Fitting a minibinder to an amino acid ABC transporter substrate-binding protein

A binder at this site has to cover greasy side chains while accommodating the charges that surround them. The target, an amino acid ABC transporter substrate-binding protein from Chitinimonas, presents a helix where aromatic and aliphatic groups alternate with arginines, bordered by glutamates and glutamines. All structures here are computed, and every effect on binding is a prediction drawn from them rather than a measurement.

Target sequence: MPCHRPAMRLSLSLSFLLLLPAHALAEPSIIKLYTEELPPYNTLLPDGRIGGSATQKVEAILKDAKLSHTLELTSWARAFGLARIQANSCVYSTARTPEREAQFKWIGELARIDGVLFALADRPRNSPATMEAAMGTRIGGYHSSASALYMVKKGYNVIMSANHDISLKNLLAGRLDFWLASRTTGQLLIDKQGVNGKVVPVIPVLNLELYLACNAAMEPAQIQRLQQSFAQLQADGTLAAIDRQFRE

Starting binder sequence: MEDEDEDEESSEELLERVLELFVEIMENGDPAALEELRRLLKARGPEYIRIVAFLADFYAQEKRF

This is the structural model for those sequences.
Amino acid sequence: MPCHRPAMRLSLSLSFLLLLPAHALAEPSIIKLYTEELPPYNTLLPDGRIGGSATQKVEAILKDAKLSHTLELTSWARAFGLARIQANSCVYSTARTPEREAQFKWIGELARIDGVLFALADRPRNSPATMEAAMGTRIGGYHSSASALYMVKKGYNVIMSANHDISLKNLLAGRLDFWLASRTTGQLLIDKQGVNGKVVPVIPVLNLELYLACNAAMEPAQIQRLQQSFAQLQADGTLAAIDRQFRE
Amino acid sequence: MEDEDEDEESSEELLERVLELFVEIMENGDPAALEELRRLLKARGPEYIRIVAFLADFYAQEKRF
Repeated sequence: MPCHRPAMRLSLSLSFLLLLPAHALAEPSIIKLYTEELPPYNTLLPDGRIGGSATQKVEAILKDAKLSHTLELTSWARAFGLARIQANSCVYSTARTPEREAQFKWIGELARIDGVLFALADRPRNSPATMEAAMGTRIGGYHSSASALYMVKKGYNVIMSANHDISLKNLLAGRLDFWLASRTTGQLLIDKQGVNGKVVPVIPVLNLELYLACNAAMEPAQIQRLQQSFAQLQADGTLAAIDRQFRE
Repeated sequence: MEDEDEDEESSEELLERVLELFVEIMENGDPAALEELRRLLKARGPEYIRIVAFLADFYAQEKRF
């Protein structure tokens, strides 16, 4: 038996290529997705699944990109921190800010928060005109609203209601100082109830653009696939159709 | 193969342990988590600079809004 086969080194090189399992070549790493409770964008549903408009968009994007994922809803600090640590992870419904720009690769815009305090047009002249001055006032909020949840966390007195109709009626009756709604939802209901000129937007609460934020070390090819899938689903109307199912 | 993986804690694994303790302290005020974080920082010597840098950067960046 010859101790030195002339093709041994070449055979080892071909054997390395032939020994690579088809699994490893065909299946990319699983992307770990994290988010928080931020209705209507992401929320824990009664059946235990994670739902919301941003969740549906992110899942559609990953499906189109043919990328497998896990999904966990947890506290913002944990979700954000894990996405900063784990190379194969993303946190979604993430505000894109100059401080965060270099920390992530960004796919989006998934959504925009545009929360406003509405009030009676004929309110007293010394009524609060800033967020700071509105501390301690009676604010009607919708229990499935990101802006309402945000204001509760900030210590504002938010009186939660099952729907915006209740809060608008309470505002008109003088039982609330403010009504918290998205600019679009608020105006639609004002129009529907015939109270234009009586109920007006007064104080902006939030105006944020929300993204899928992926770890800066995530493989560039995966980022490119996610960005391409977002662009395609945006262009074909899939993402807009999702938005039509949800209101803040 | 598994033994070698268990013998070498990655920077990712270390920072995940730090994150979990930090979150528990911030959200629940858990004194056991605070004491465990103190113990981890003492035990890590040269690694503590990486942990401190992560916590400082995380604290500056994690604000929801």

The 65-residue binder lays its second and fourth helices against the target helix that includes Trp76 through Ile85, while its C-terminal loop reaches toward the target's Glu36, Tyr150 and Leu208. This design is the first lead, and each trial edits the current lead and is compared with it.

The first trial, L15I, leaves the binder's predicted hold on the target looser. In the second helix, both the old leucine and the new isoleucine rest against the target's Ile85, so the contacts do not explain the loss. Isoleucine branches closer to the backbone, which may suit this helical position less well.

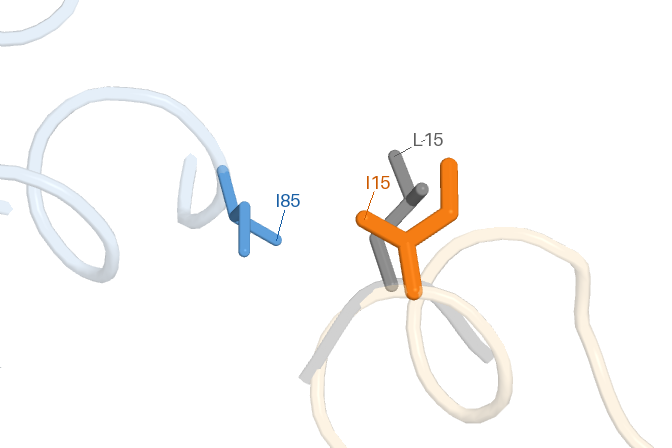
L15I beside the target's Ile85, with the old side chain in gray, the new one in orange and target residues in blue. Only one of the repeated predictions is pictured each time, with dashes for its possible hydrogen bonds; the text counts only contacts that most of the models share.

Carrying R64E, the design is predicted to bind about as well as the current lead. The binder's Arg64, in the terminal loop, lies against the target's Trp76 and forms a salt bridge with Glu36, whereas glutamate finds no lasting partner. The binder's Phe65 trades Tyr150 for Trp76, and its Glu62 loses a backbone hydrogen bond to Trp76. The loop appears able to rearrange at little cost.

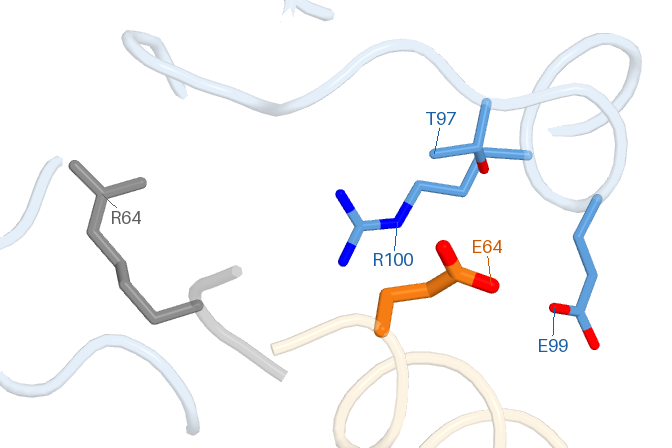
R64E, with the old binder laid onto the new pose, near the target's Thr97, Glu99 and Arg100.

For the variant with E16K and L19A, the computed strength of binding shrinks sharply, and no reliable bound arrangement emerges. In the lead's second helix, Glu16 touches the target's Ile85 and hydrogen bonds to Gln86, while Leu19 covers Gly81, Leu82 and Ile85. Alanine may leave a hollow and lysine may be repelled by the target's arginines, but the two effects cannot be separated.

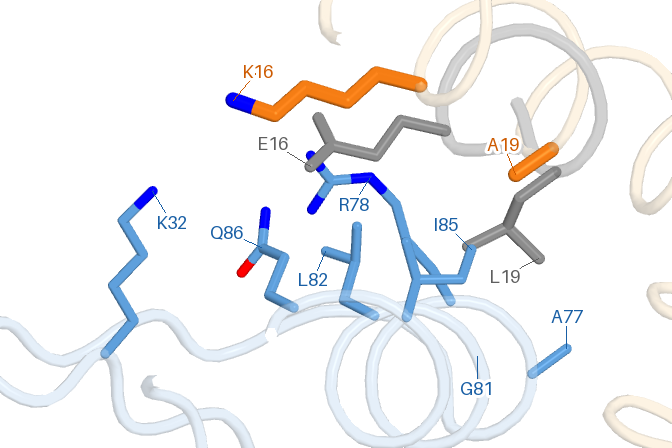
E16K and L19A laid onto the earlier design's pose, with target residues including Arg78, Gly81, Leu82, Ile85 and Gln86.

For this binder, pairing E12K with F65L is expected to hinder binding. The binder's Glu12, in the second helix, meets the target's Ile85 and Gln86 and hydrogen bonds to the backbone of Ala87; lysine only grazes Ile85. At the C terminus, Phe65 spans Tyr150, Leu206 and Leu208, while the smaller leucine keeps only Leu208. Either loss could be responsible.

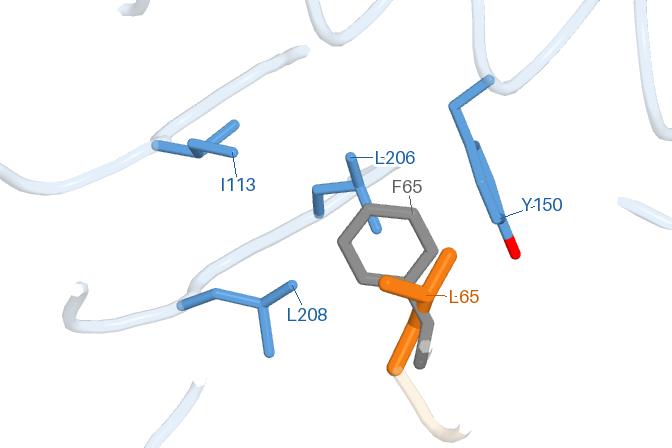
F65L among the target's Ile113, Tyr150, Leu206 and Leu208.

Together, E12F and E62R leave the modelled hold far looser, with no dependable placement on the target. Phenylalanine cannot make Glu12's side-chain hydrogen bond to the target's Ala87. The binder's Glu62, which lies against Phe80 and bonds to Trp76 through the backbone, becomes a positive residue near the target's Arg100. Both changes are plausible liabilities, and neither is tested alone.

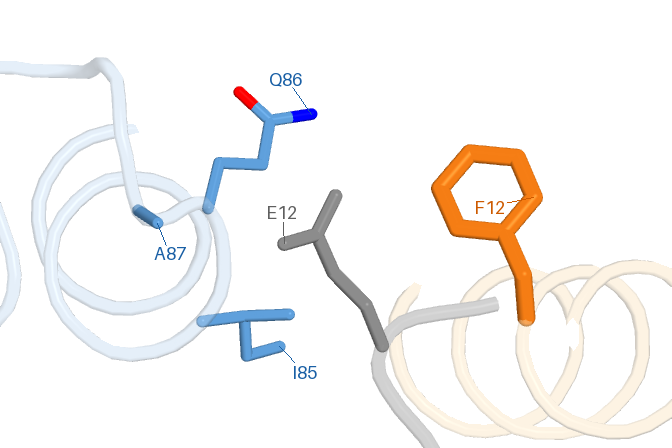
E12F laid onto the earlier design's pose, beside the target's Ile85, Gln86 and Ala87.

With D57W, the design is probably no stronger or weaker a binder than the current lead. Asp57, in the fourth helix, forms a salt bridge with the target's Arg84. Tryptophan instead spreads over Phe80, Arg84, Gln103 and Phe104. The binder's Phe54 gains contact with Arg84 and its Gln61 a hydrogen bond to Arg100, but Glu62 loses its bond to Trp76. The added packing seems only to repay what is given up.

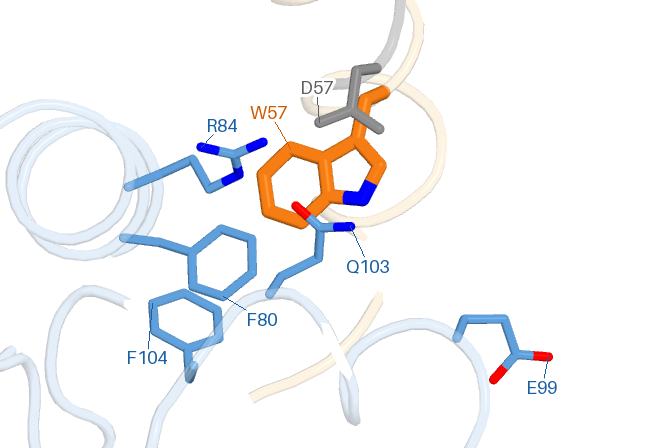
D57W with the target's Phe80, Arg84, Glu99, Gln103 and Phe104.

For the F58T variant, the predicted strength of binding persists. Phe58, also in the fourth helix, covers the target's Ala77, Phe80 and Gly81, whereas threonine just brushes Ala77. The binder's Gln61 exchanges its backbone hydrogen bond to Arg100 for a side-chain one, and the Glu62 bond to Trp76 disappears. The contacts do not explain why so much packing can be spared.

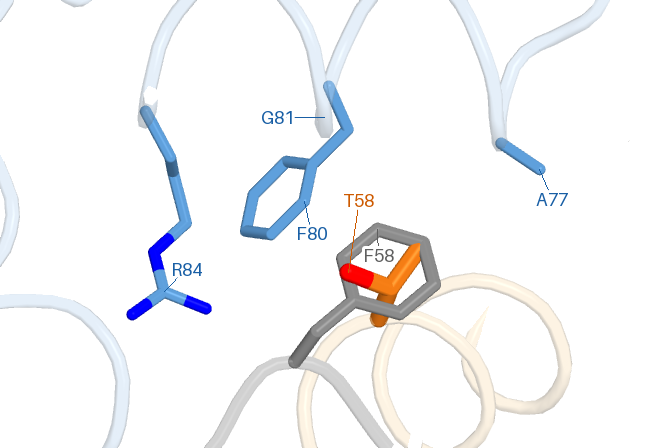
F58T facing the target's Ala77, Phe80, Gly81 and Arg84.

Combining L15H with F65L is predicted to hinder binding severely, and the binder has no trustworthy pose. Histidine puts a polar ring where Leu15 meets the target's Ile85, and leucine shrinks the terminal group that reaches Tyr150, Leu206 and Leu208. F65L still allowed a defined complex when paired with E12K, which casts suspicion on the histidine without isolating its effect.

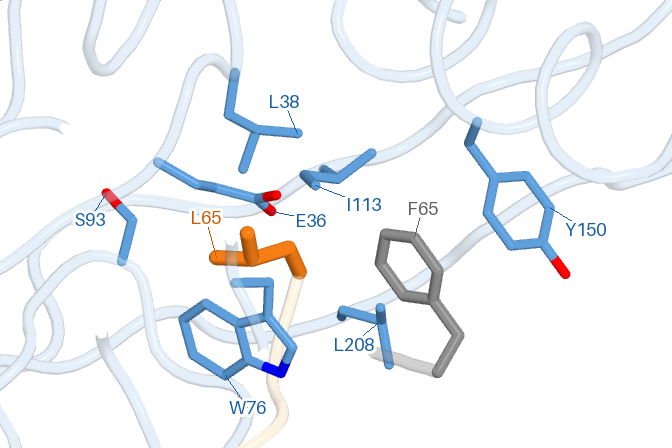
F65L laid onto the earlier design's pose, with target residues including Leu38, Trp76, Tyr150 and Leu208.

L19M leaves the computed hold on the target far looser, and no convincing complex forms. The binder's Leu19 sits over the target's Gly81, between Leu82 and Ile85, where the absence of a glycine side chain lets it approach closely. Methionine is also hydrophobic, but longer, unbranched and more flexible. The inference is that this spot needs leucine's shape as well as its greasiness.

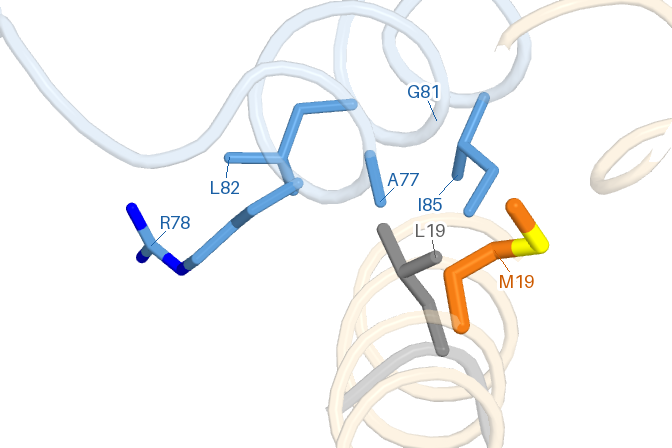
L19M laid onto the earlier design's pose, over the target's Ala77, Arg78, Gly81, Leu82 and Ile85.

Carrying Q61T, the design is probably a stronger binder than the current lead. Gln61, at the end of the fourth helix, touches the target's Phe80 and Glu99 and hydrogen bonds to the backbone of Glu99. Threonine gives up Phe80 and that bond, but stays against Glu99, keeps the backbone bond to Arg100, and both touches and hydrogen bonds to Gln103. The binder's Glu62 also gains a backbone bond to Arg100. A shorter polar side chain may let the helix end settle more closely. Q61T is carried forward.

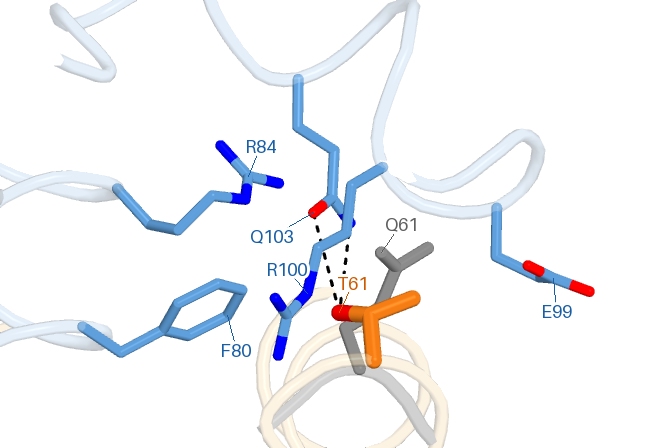
Q61T with the target's Phe80, Arg84, Glu99, Arg100 and Gln103.

For the F58H variant, the modelled strength of binding shrinks. Histidine keeps contact with the target's Ala77 and hydrogen bonds to its backbone, but loses Phe80 and Gly81, although the binder's Thr61 now reaches Phe80. Since threonine at position 58 was tolerated in the earlier lead, lost packing alone is an unlikely explanation. Placing a bulky polar ring against this nonpolar patch may cost more than the new bond returns.

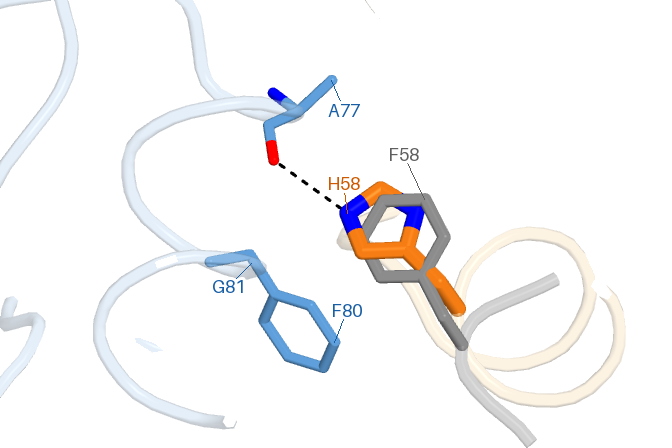
F58H facing the target's Ala77, Phe80 and Gly81.

For this binder, R64V is predicted to be binding-neutral. Arg64 pairs with the target's Glu36 and leans on Trp76, but also sits near the like charge of Lys153. Valine sheds attraction and repulsion alike and touches Ala95 and Leu208 instead. The binder's Lys63 loses its backbone bond to Arg100, and Phe65 loses Leu206. These changes appear to cancel.

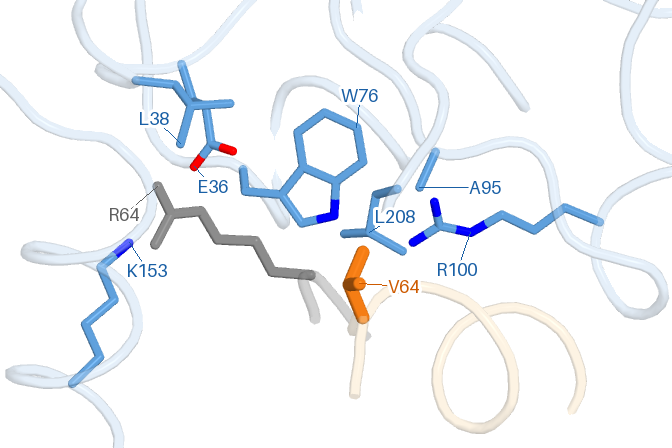
R64V with target residues including Glu36, Trp76, Ala95, Lys153 and Leu208.

R64A leaves the expected hold about as it was. Alanine drops the arginine's contacts and only skims the target's Ala95 and Arg100, while the binder's Glu20 loses some packing against Arg78. With glutamate, valine and alanine all tolerated, the salt bridge from position 64 seems to add little overall, perhaps because Lys153 offsets it.

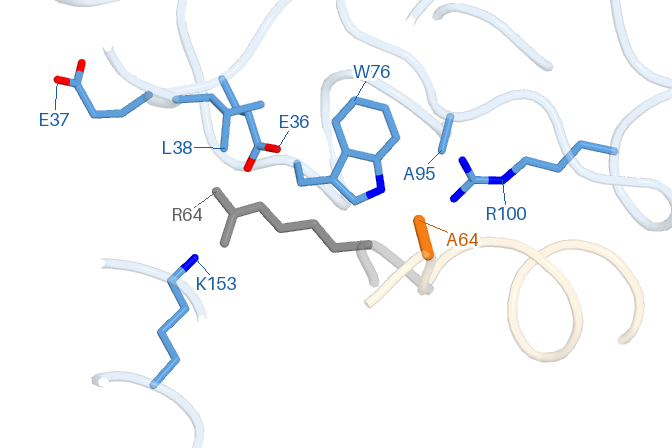
R64A with target residues including Glu36, Trp76, Ala95, Arg100 and Lys153.

With E16I, the design is predicted to be a stronger binder than the current lead. The binder's Glu16 lies against the target's Leu82, Ile85 and Gln86, and hydrogen bonds to Gln86. Isoleucine keeps the same neighbours without that bond. Covering Leu82 and Ile85 with hydrocarbon probably avoids the cost of partly stripping water from a charged group. E16I joins Q61T in the lead.

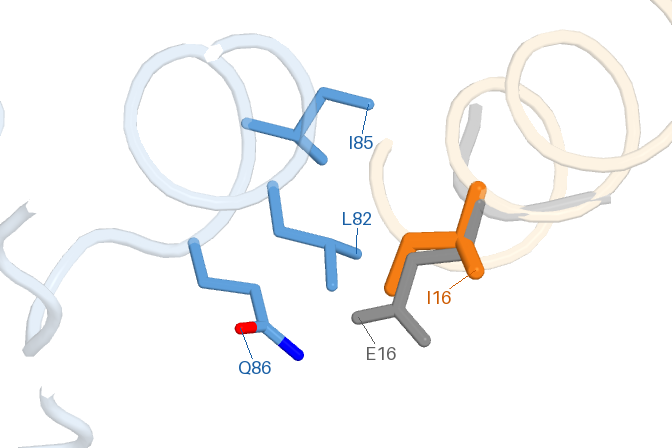
E16I against the target's Leu82, Ile85 and Gln86.

For the variant with E20D and E62Y, the computed strength of binding grows. In the second helix, Asp20 preserves Glu20's salt bridge with the target's Arg78, although neither it nor the binder's Val23 now packs against that arginine. In the loop, Tyr62 retains the backbone bonds to Trp76 and Arg100 and the contact with Phe80, and adds Ala77. An aromatic ring plausibly suits this nonpolar surface, but the gain belongs to the pair, and both edits are carried forward.

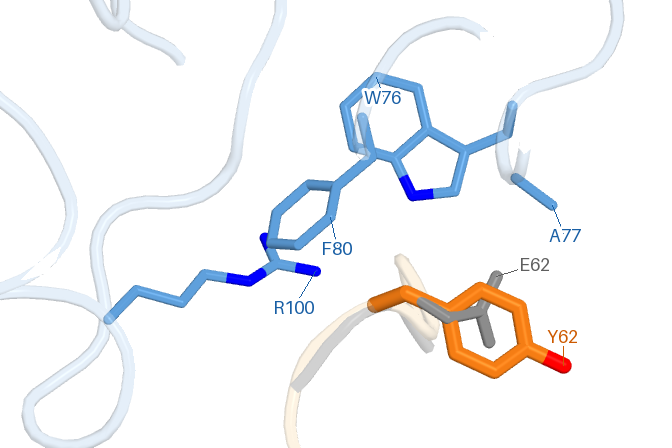
E62Y with the target's Trp76, Ala77, Phe80 and Arg100.

For this binder, A32D is expected to be neutral for binding. Position 32 lies in the third helix, and neither alanine nor aspartate makes persistent contact with the target, so the new charge presumably just faces water.

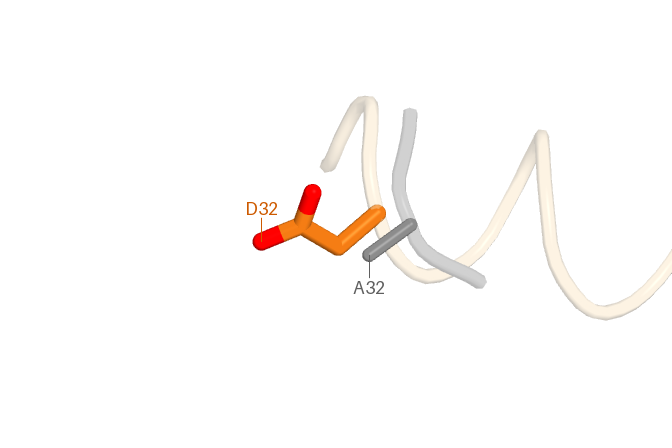
A32D, with no target residue close enough to be drawn.

I16R leaves the predicted hold looser than that of the current lead. The binder's Ile16 covers the target's Leu82, Ile85 and Gln86. Arginine keeps only Leu82 and brings its charge close to Arg78, while the binder's Glu12 picks up contact with Ile85. Lost packing and repulsion probably both contribute, consistent with this position preferring an uncharged side chain.

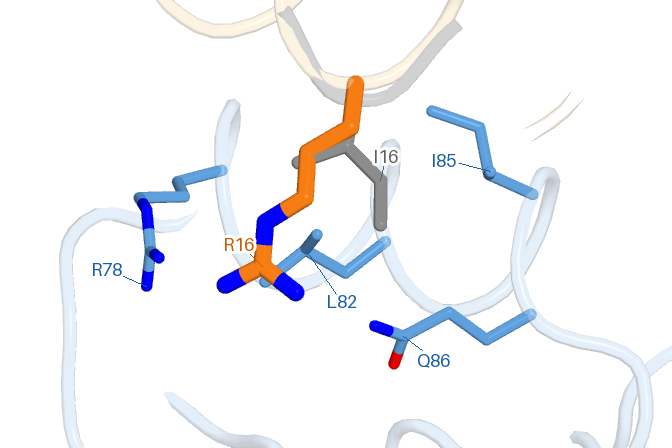
I16R near the target's Arg78, Leu82, Ile85 and Gln86.

The best design overall carries E16I, E20D, Q61T and E62Y. It is predicted to bind far more strongly than the starting design, and its interface is modelled with confidence.

Final binder sequence: MEDEDEDEESSEELLIRVLDLFVEIMENGDPAALEELRRLLKARGPEYIRIVAFLADFYATYKRF

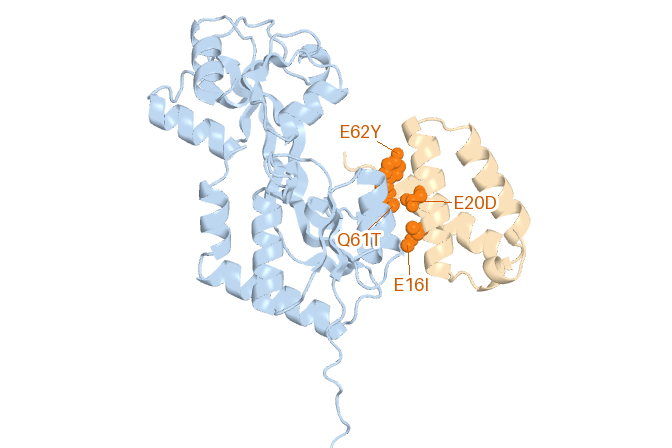
The final complex, with the target in pale blue, the binder in pale orange and the side chains that differ from the start as orange spheres.

The predictions favor a well-fitted hydrophobic stripe over the target's Gly81, Leu82 and Ile85, made of leucines at binder positions 15 and 19 and isoleucine at 16. At the end of the fourth helix they favor a short polar threonine at 61, bonding to the target's Gln103, with the backbone of positions 61 to 63 engaging Arg100. Aspartate at 20, facing Arg78, and tyrosine at 62, over Ala77 and Phe80, are favored as a pair. Keeping Glu12 and Phe65 is prudent, though they were changed only alongside other edits.

The same predictions argue against reshaping Leu15 or Leu19, even conservatively, against a charge at 16, especially a positive one near the target's Arg78, and against histidine at 58. They leave room at 32 and 64, and for tryptophan at 57 or threonine at 58, but none of the changes tried at these positions brings a predicted gain.